# Editing a minibinder against pyrroline-5-carboxylate reductase

The target is pyrroline-5-carboxylate reductase.

Target sequence: MPNTAIAIQQSMTCISHQQAAGNDVEFVKELFAKLGKVVTIDEKLMDASTILGACGTAYALRYIRASIQGGIEIGFDAATASLIAAQTAKGAAELLLVKGSHPEQEIDKVTTPKGCTIAGLNEMEHQGFSSSLIRGIVASYKKIAKD

Starting binder sequence: SGVERRVAAYQRQIRNLRRRKRNLLIIKGDAQEELAEVQAALAAEESARERLYLRLDIQMLRTEIEINEQMIAGDEMLIAGLQAYIREIRRNH

Every structure and binding outcome here is a computational prediction, not a laboratory measurement.

## 1. I67T

For the I67T variant, predicted affinity holds steady. On the binder's second helix, Ile67 rests against target Thr57. The smaller, more polar threonine meets target Gln10 instead, an apparently even trade. The starting design remains the incumbent, the best so far and the base for the next edit.

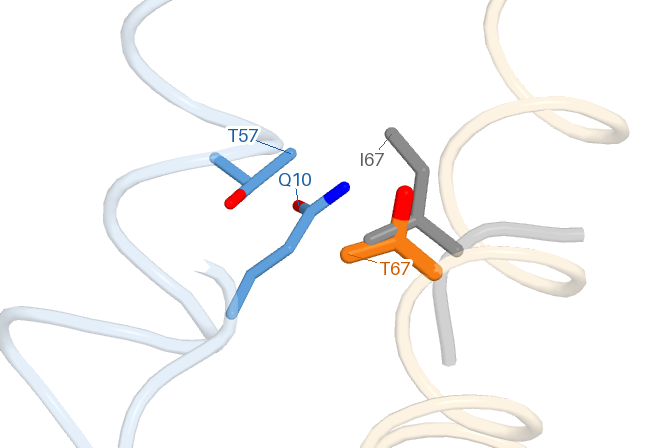
I67T near target Gln10 and Thr57, with the old side chain gray, the new one orange and target residues blue. Each close-up shows one of several predicted models, with close polar atoms joined by dashes; the text follows the consensus of the predictions, so the two can differ.

## 2. L78F

The L78F variant, set against the incumbent, is predicted to bind about equally well. Leu78, on helix 2, nestles against the target's hydrophobic Leu31, Phe32 and Leu35. With phenylalanine the binder shifts, and the ring only grazes target Ile15. Binder Asn23 gains a hydrogen bond to target Asp47, which may offset the lost packing.

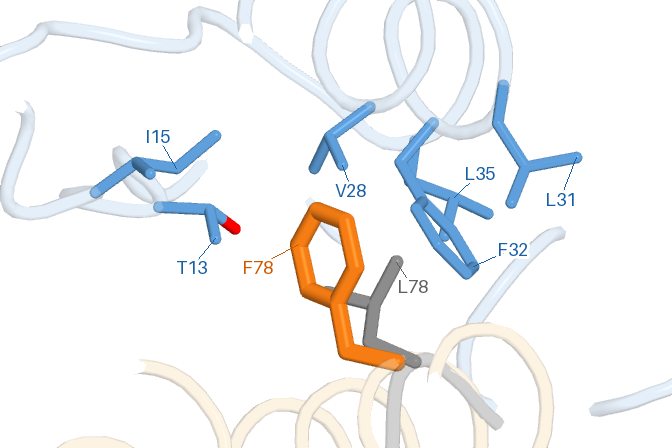
L78F with target Ile15, Leu31, Phe32 and Leu35.

## 3. R19A

Should the binder carry R19A, its affinity is expected to fall. Arg19, on helix 1, lies against target Asp47 and forms a salt bridge with it. Alanine has neither the reach nor the charge to do so. The variant cannot be placed reliably on the target, so blaming the missing bridge is an inference.

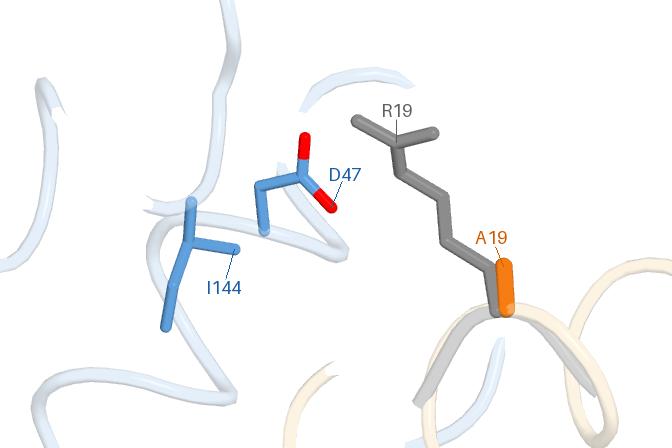
R19A with target Asp47 and Ile144.

## 4. D30L

D30L leaves the binder on par with the incumbent in predicted affinity. Asp30, on helix 1, forms a salt bridge with target Lys143, while leucine simply leans against that lysine. The binder shifts, its Asn23 gaining a hydrogen bond to target Asp47 and its Met60 leaving target Arg65. This charge pair appears replaceable.

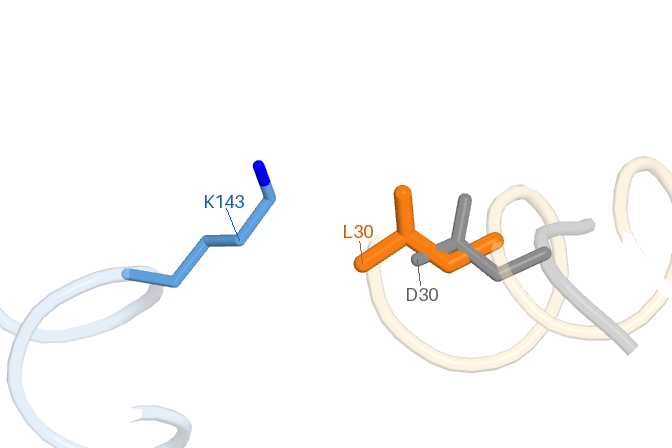
D30L beside target Lys143.

## 5. I27R

For the I27R variant, computed affinity declines sharply. Ile27, on helix 1, sits against target Cys55, and with arginine there is no trustworthy bound structure. A long, charged side chain probably fits poorly on this nonpolar spot, where it would have to shed water without a charged partner. Ile27 stays.

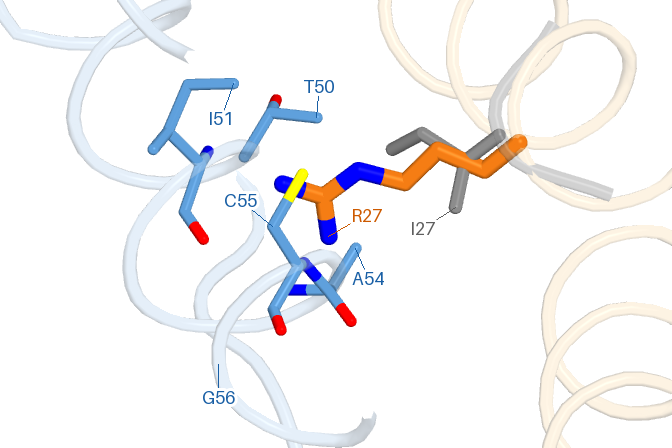
I27R laid onto the earlier design's pose, with target Thr50, Ile51, Ala54, Cys55 and Gly56.

## 6. Y10L

Set against the incumbent, the Y10L variant is a stronger predicted binder. Tyr10, on helix 1, hydrogen-bonds to target Asp24 and contacts target Val28. Leucine gives up the bond and only brushes Val28, so local contacts do not explain the gain.

The binder also resettles, bringing its Met77 onto target Leu35 and taking its Gln13 off target Ile15. The smaller side chain may allow a better overall fit. Y10L is carried forward in the new incumbent.

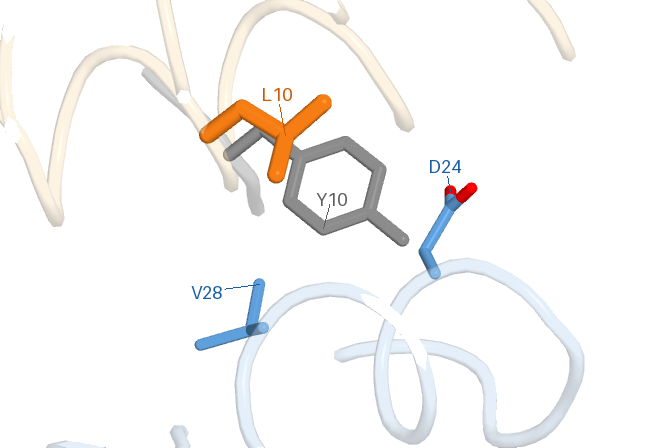
Y10L with target Asp24 and Val28.

## 7. I67R

Should the binder carry I67R, its affinity is predicted to hold steady. In the incumbent, Ile67 touches target Ile6 and Thr57. Arginine keeps the Thr57 contact, perhaps through the hydrocarbon part of its side chain. With threonine also tolerated, this position seems undemanding, and isoleucine stays.

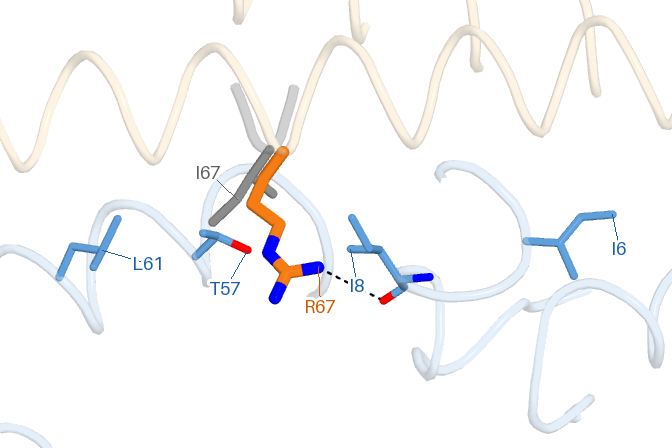
I67R with target Ile6, Ile8, Thr57 and Leu61.

## 8. Y85R

With Y85R, the binder is modelled as roughly level with the incumbent. Tyr85, late in helix 2, hydrogen-bonds to target Asp24 and lies against target Phe27. Arginine forms a salt bridge with the same aspartate and still meets the ring. It seems to do both of tyrosine's jobs without adding anything, and is not kept.

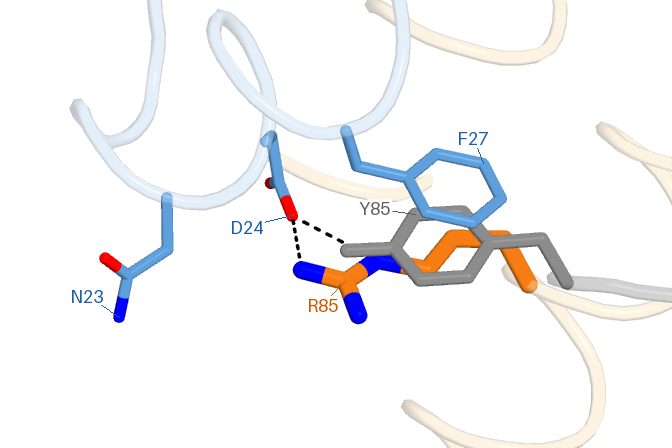
Y85R with target Asn23, Asp24 and Phe27.

## 9. L24I

For the L24I variant, predicted affinity improves. Leu24, on helix 1, hardly reaches target Ala54, whereas isoleucine settles against it. The two side chains are the same size, but isoleucine branches nearer the backbone, which may suit the shallow surface an alanine offers.

The gain comes despite binder Gln13 losing a hydrogen bond to the backbone of target Cys14. The incumbent is now Y10L+L24I.

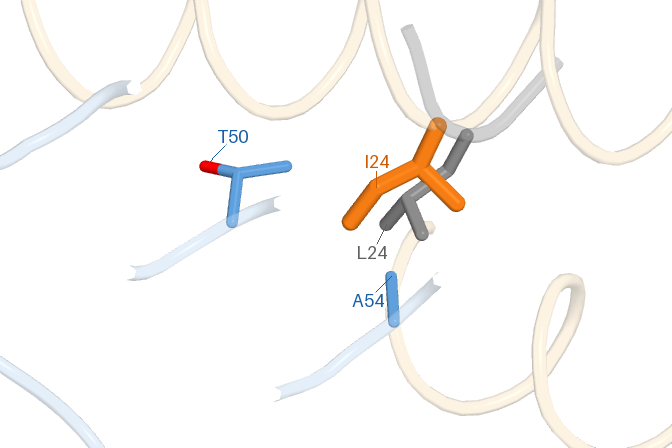
L24I with target Thr50 and Ala54.

## 10. T63I

The T63I variant is computed to bind about as well as the incumbent. Threonine and isoleucine both branch close to the backbone, and both meet target Leu61 from this site on helix 2. Elsewhere, binder Arg49 gains a salt bridge to target Glu73 and binder Leu82 reaches target Phe32. These additions bring no clear benefit, so Thr63 stays.

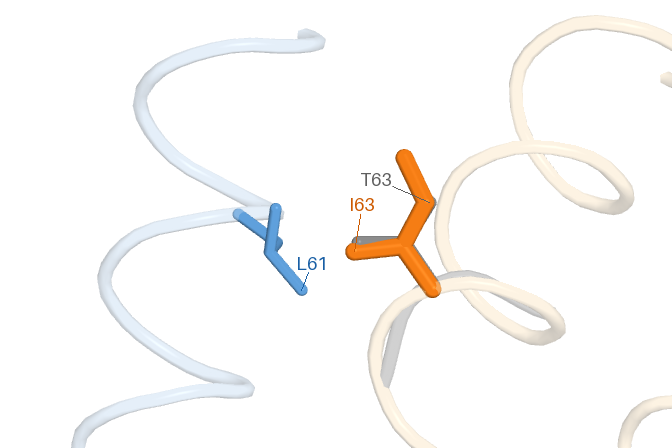
T63I beside target Leu61.

## 11. Y85K

If the binder carries Y85K, its expected affinity stays about the same. Lysine keeps tyrosine's contact with target Phe27 but loses the link to target Asp24. Tyrosine, arginine and lysine all reach Phe27 and fare alike, suggesting that a polar bond from this position is optional.

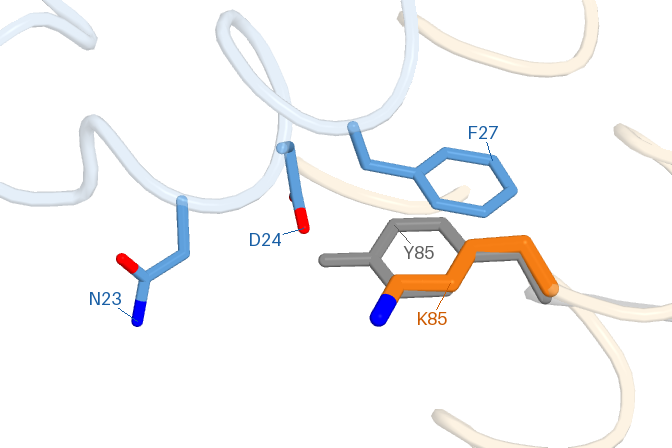
Y85K with target Asn23, Asp24 and Phe27.

## 12. Q13M

Q13M gives a binder predicted to match the incumbent. Gln13, on helix 1, contacts target Gln19, while methionine turns to target His17, Val28 and Phe32. A flexible, nonpolar side chain looks well suited to those neighbours, yet the broader contact brings no advantage and the edit is set aside.

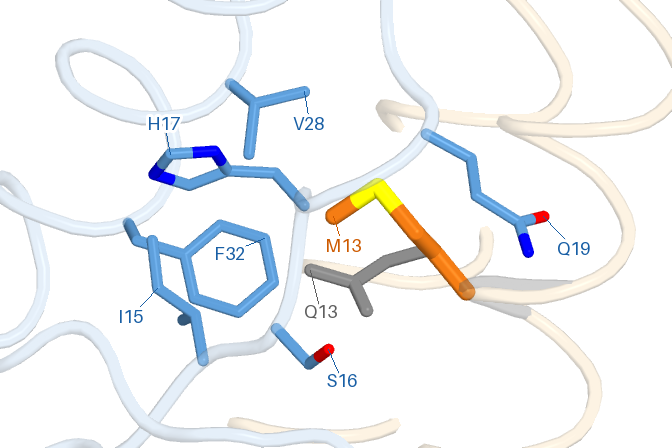
Q13M with target His17, Gln19, Val28 and Phe32.

## 13. N23F

For the N23F variant, modelled affinity rises. Binder Asn23, on helix 1, touches target Ile144. Phenylalanine keeps that contact and extends to target Thr50, plausibly covering nonpolar surface that the small, polar amide leaves open.

Binder Met60 also picks up target Arg62, while binder Arg12 loses its packing against target Glu43. The incumbent becomes Y10L+L24I+N23F.

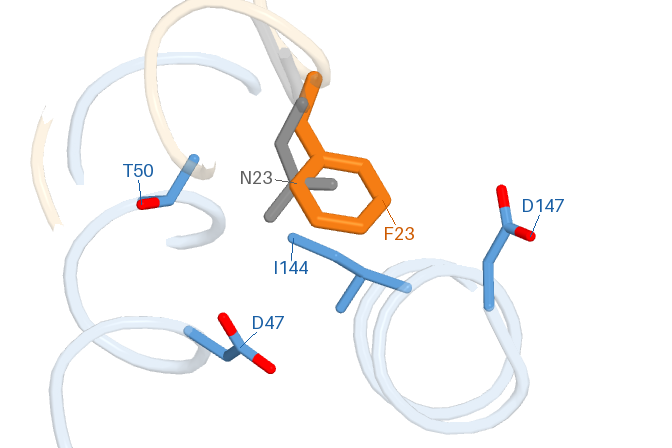
N23F with target Asp47, Thr50, Ile144 and Asp147.

## 14. Q13M alongside Phe23

Set against the updated incumbent, the Q13M variant is an equivalent predicted binder. Gln13 now only skims target Met12, Thr13 and Phe32. Methionine sits against target His17 and Val28, and binder Arg12 regains its packing with target Glu43. The same outcome in two backgrounds suggests that methionine has little to add here.

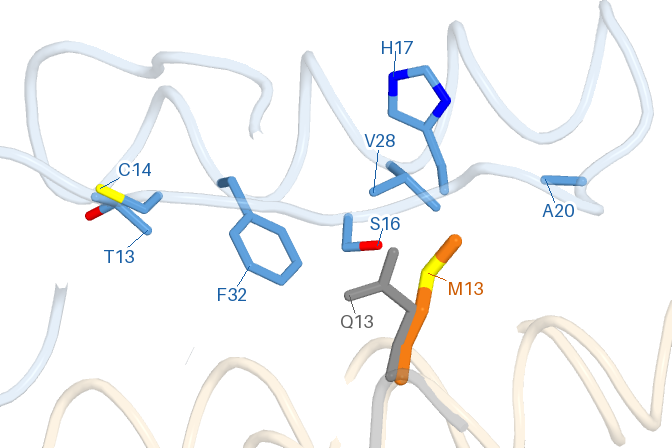
Q13M with target Thr13, His17, Val28 and Phe32.

## 15. N16L

Should the binder carry N16L, its computed affinity will hardly move. Asn16, on helix 1, hydrogen-bonds to target Glu43 and rests against target Met46. Leucine retains only Met46. A better hydrophobic match may balance the lost bond, and Asn16 stays.

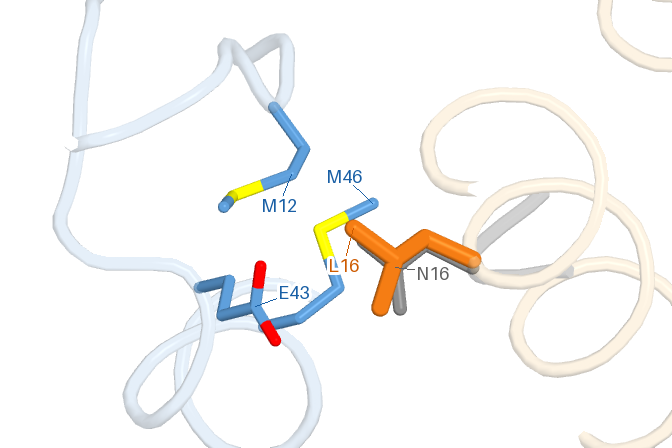
N16L with target Met12, Glu43 and Met46.

## 16. R5I

With R5I, predicted binding is on par with the incumbent. Arg5, near the start of helix 1, lies against target Gln19, and isoleucine does the same. The contact does not appear to need a positive charge.

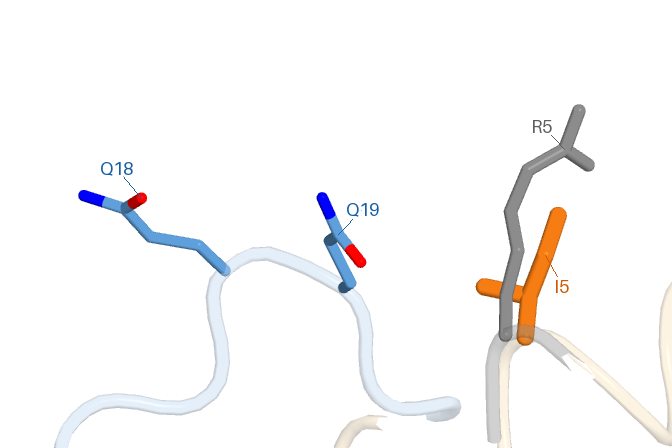
R5I with target Gln18 and Gln19.

## 17. R5S

For the R5S variant, predicted affinity holds steady. The short serine loses target Gln19 and only grazes target Gln18. Charged, hydrophobic and small polar residues all fare alike at binder position 5, so it probably contributes little.

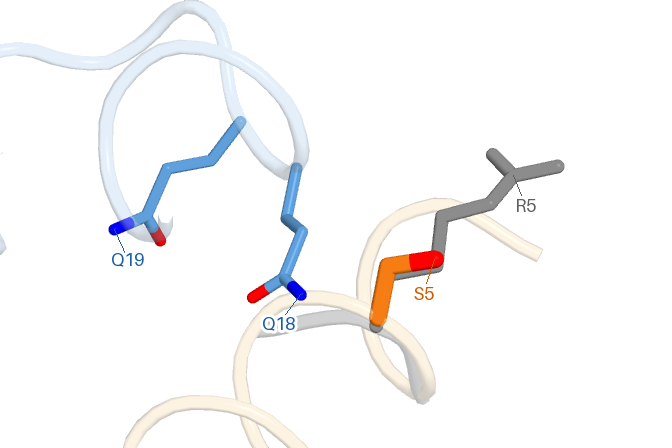
R5S with target Gln18 and Gln19.

## The best design and what the target wants

The best design is Y10L+L24I+N23F. It is predicted to bind far better than the start, and its interface is modelled with confidence.

Final sequence: SGVERRVAALQRQIRNLRRRKRFILIIKGDAQEELAEVQAALAAEESARERLYLRLDIQMLRTEIEINEQMIAGDEMLIAGLQAYIREIRRNH

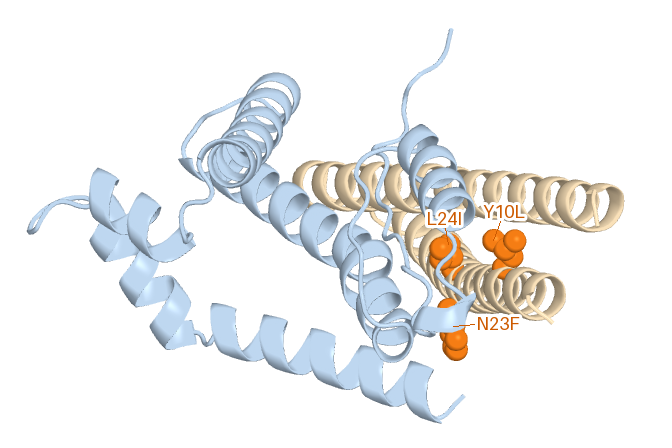
The whole final complex, with the target pale blue, the binder pale orange and the side chains changed by Y10L+L24I+N23F as orange spheres.

The predictions favor a well-fitted nonpolar stretch on binder helix 1: an aromatic ring at 23 against target Thr50 and Ile144, and isoleucines at 24 and 27 over target Ala54 and Cys55. They also prefer leucine to tyrosine at binder position 10, and arginine at 19 opposite target Asp47.

On helix 2, the modelled interface places binder Met77, Leu78 and Leu82 on the hydrophobic patch of target Leu31, Phe32 and Leu35. Binder Leu52, Tyr53, Leu56 and Met60 line the target helix from Leu61 to Ile72, though no edit tests them. Binder position 85 accepts several side chains long enough to reach target Phe27.

The changes to avoid are arginine at binder position 27 and trimming Arg19 to alanine. Positions 5, 13, 16, 30, 63 and 67 tolerate the edits tried, but making a side chain more hydrophobic is not enough in itself. Among such edits, the predictions favor those at 10 and 23, along with the change of shape at 24.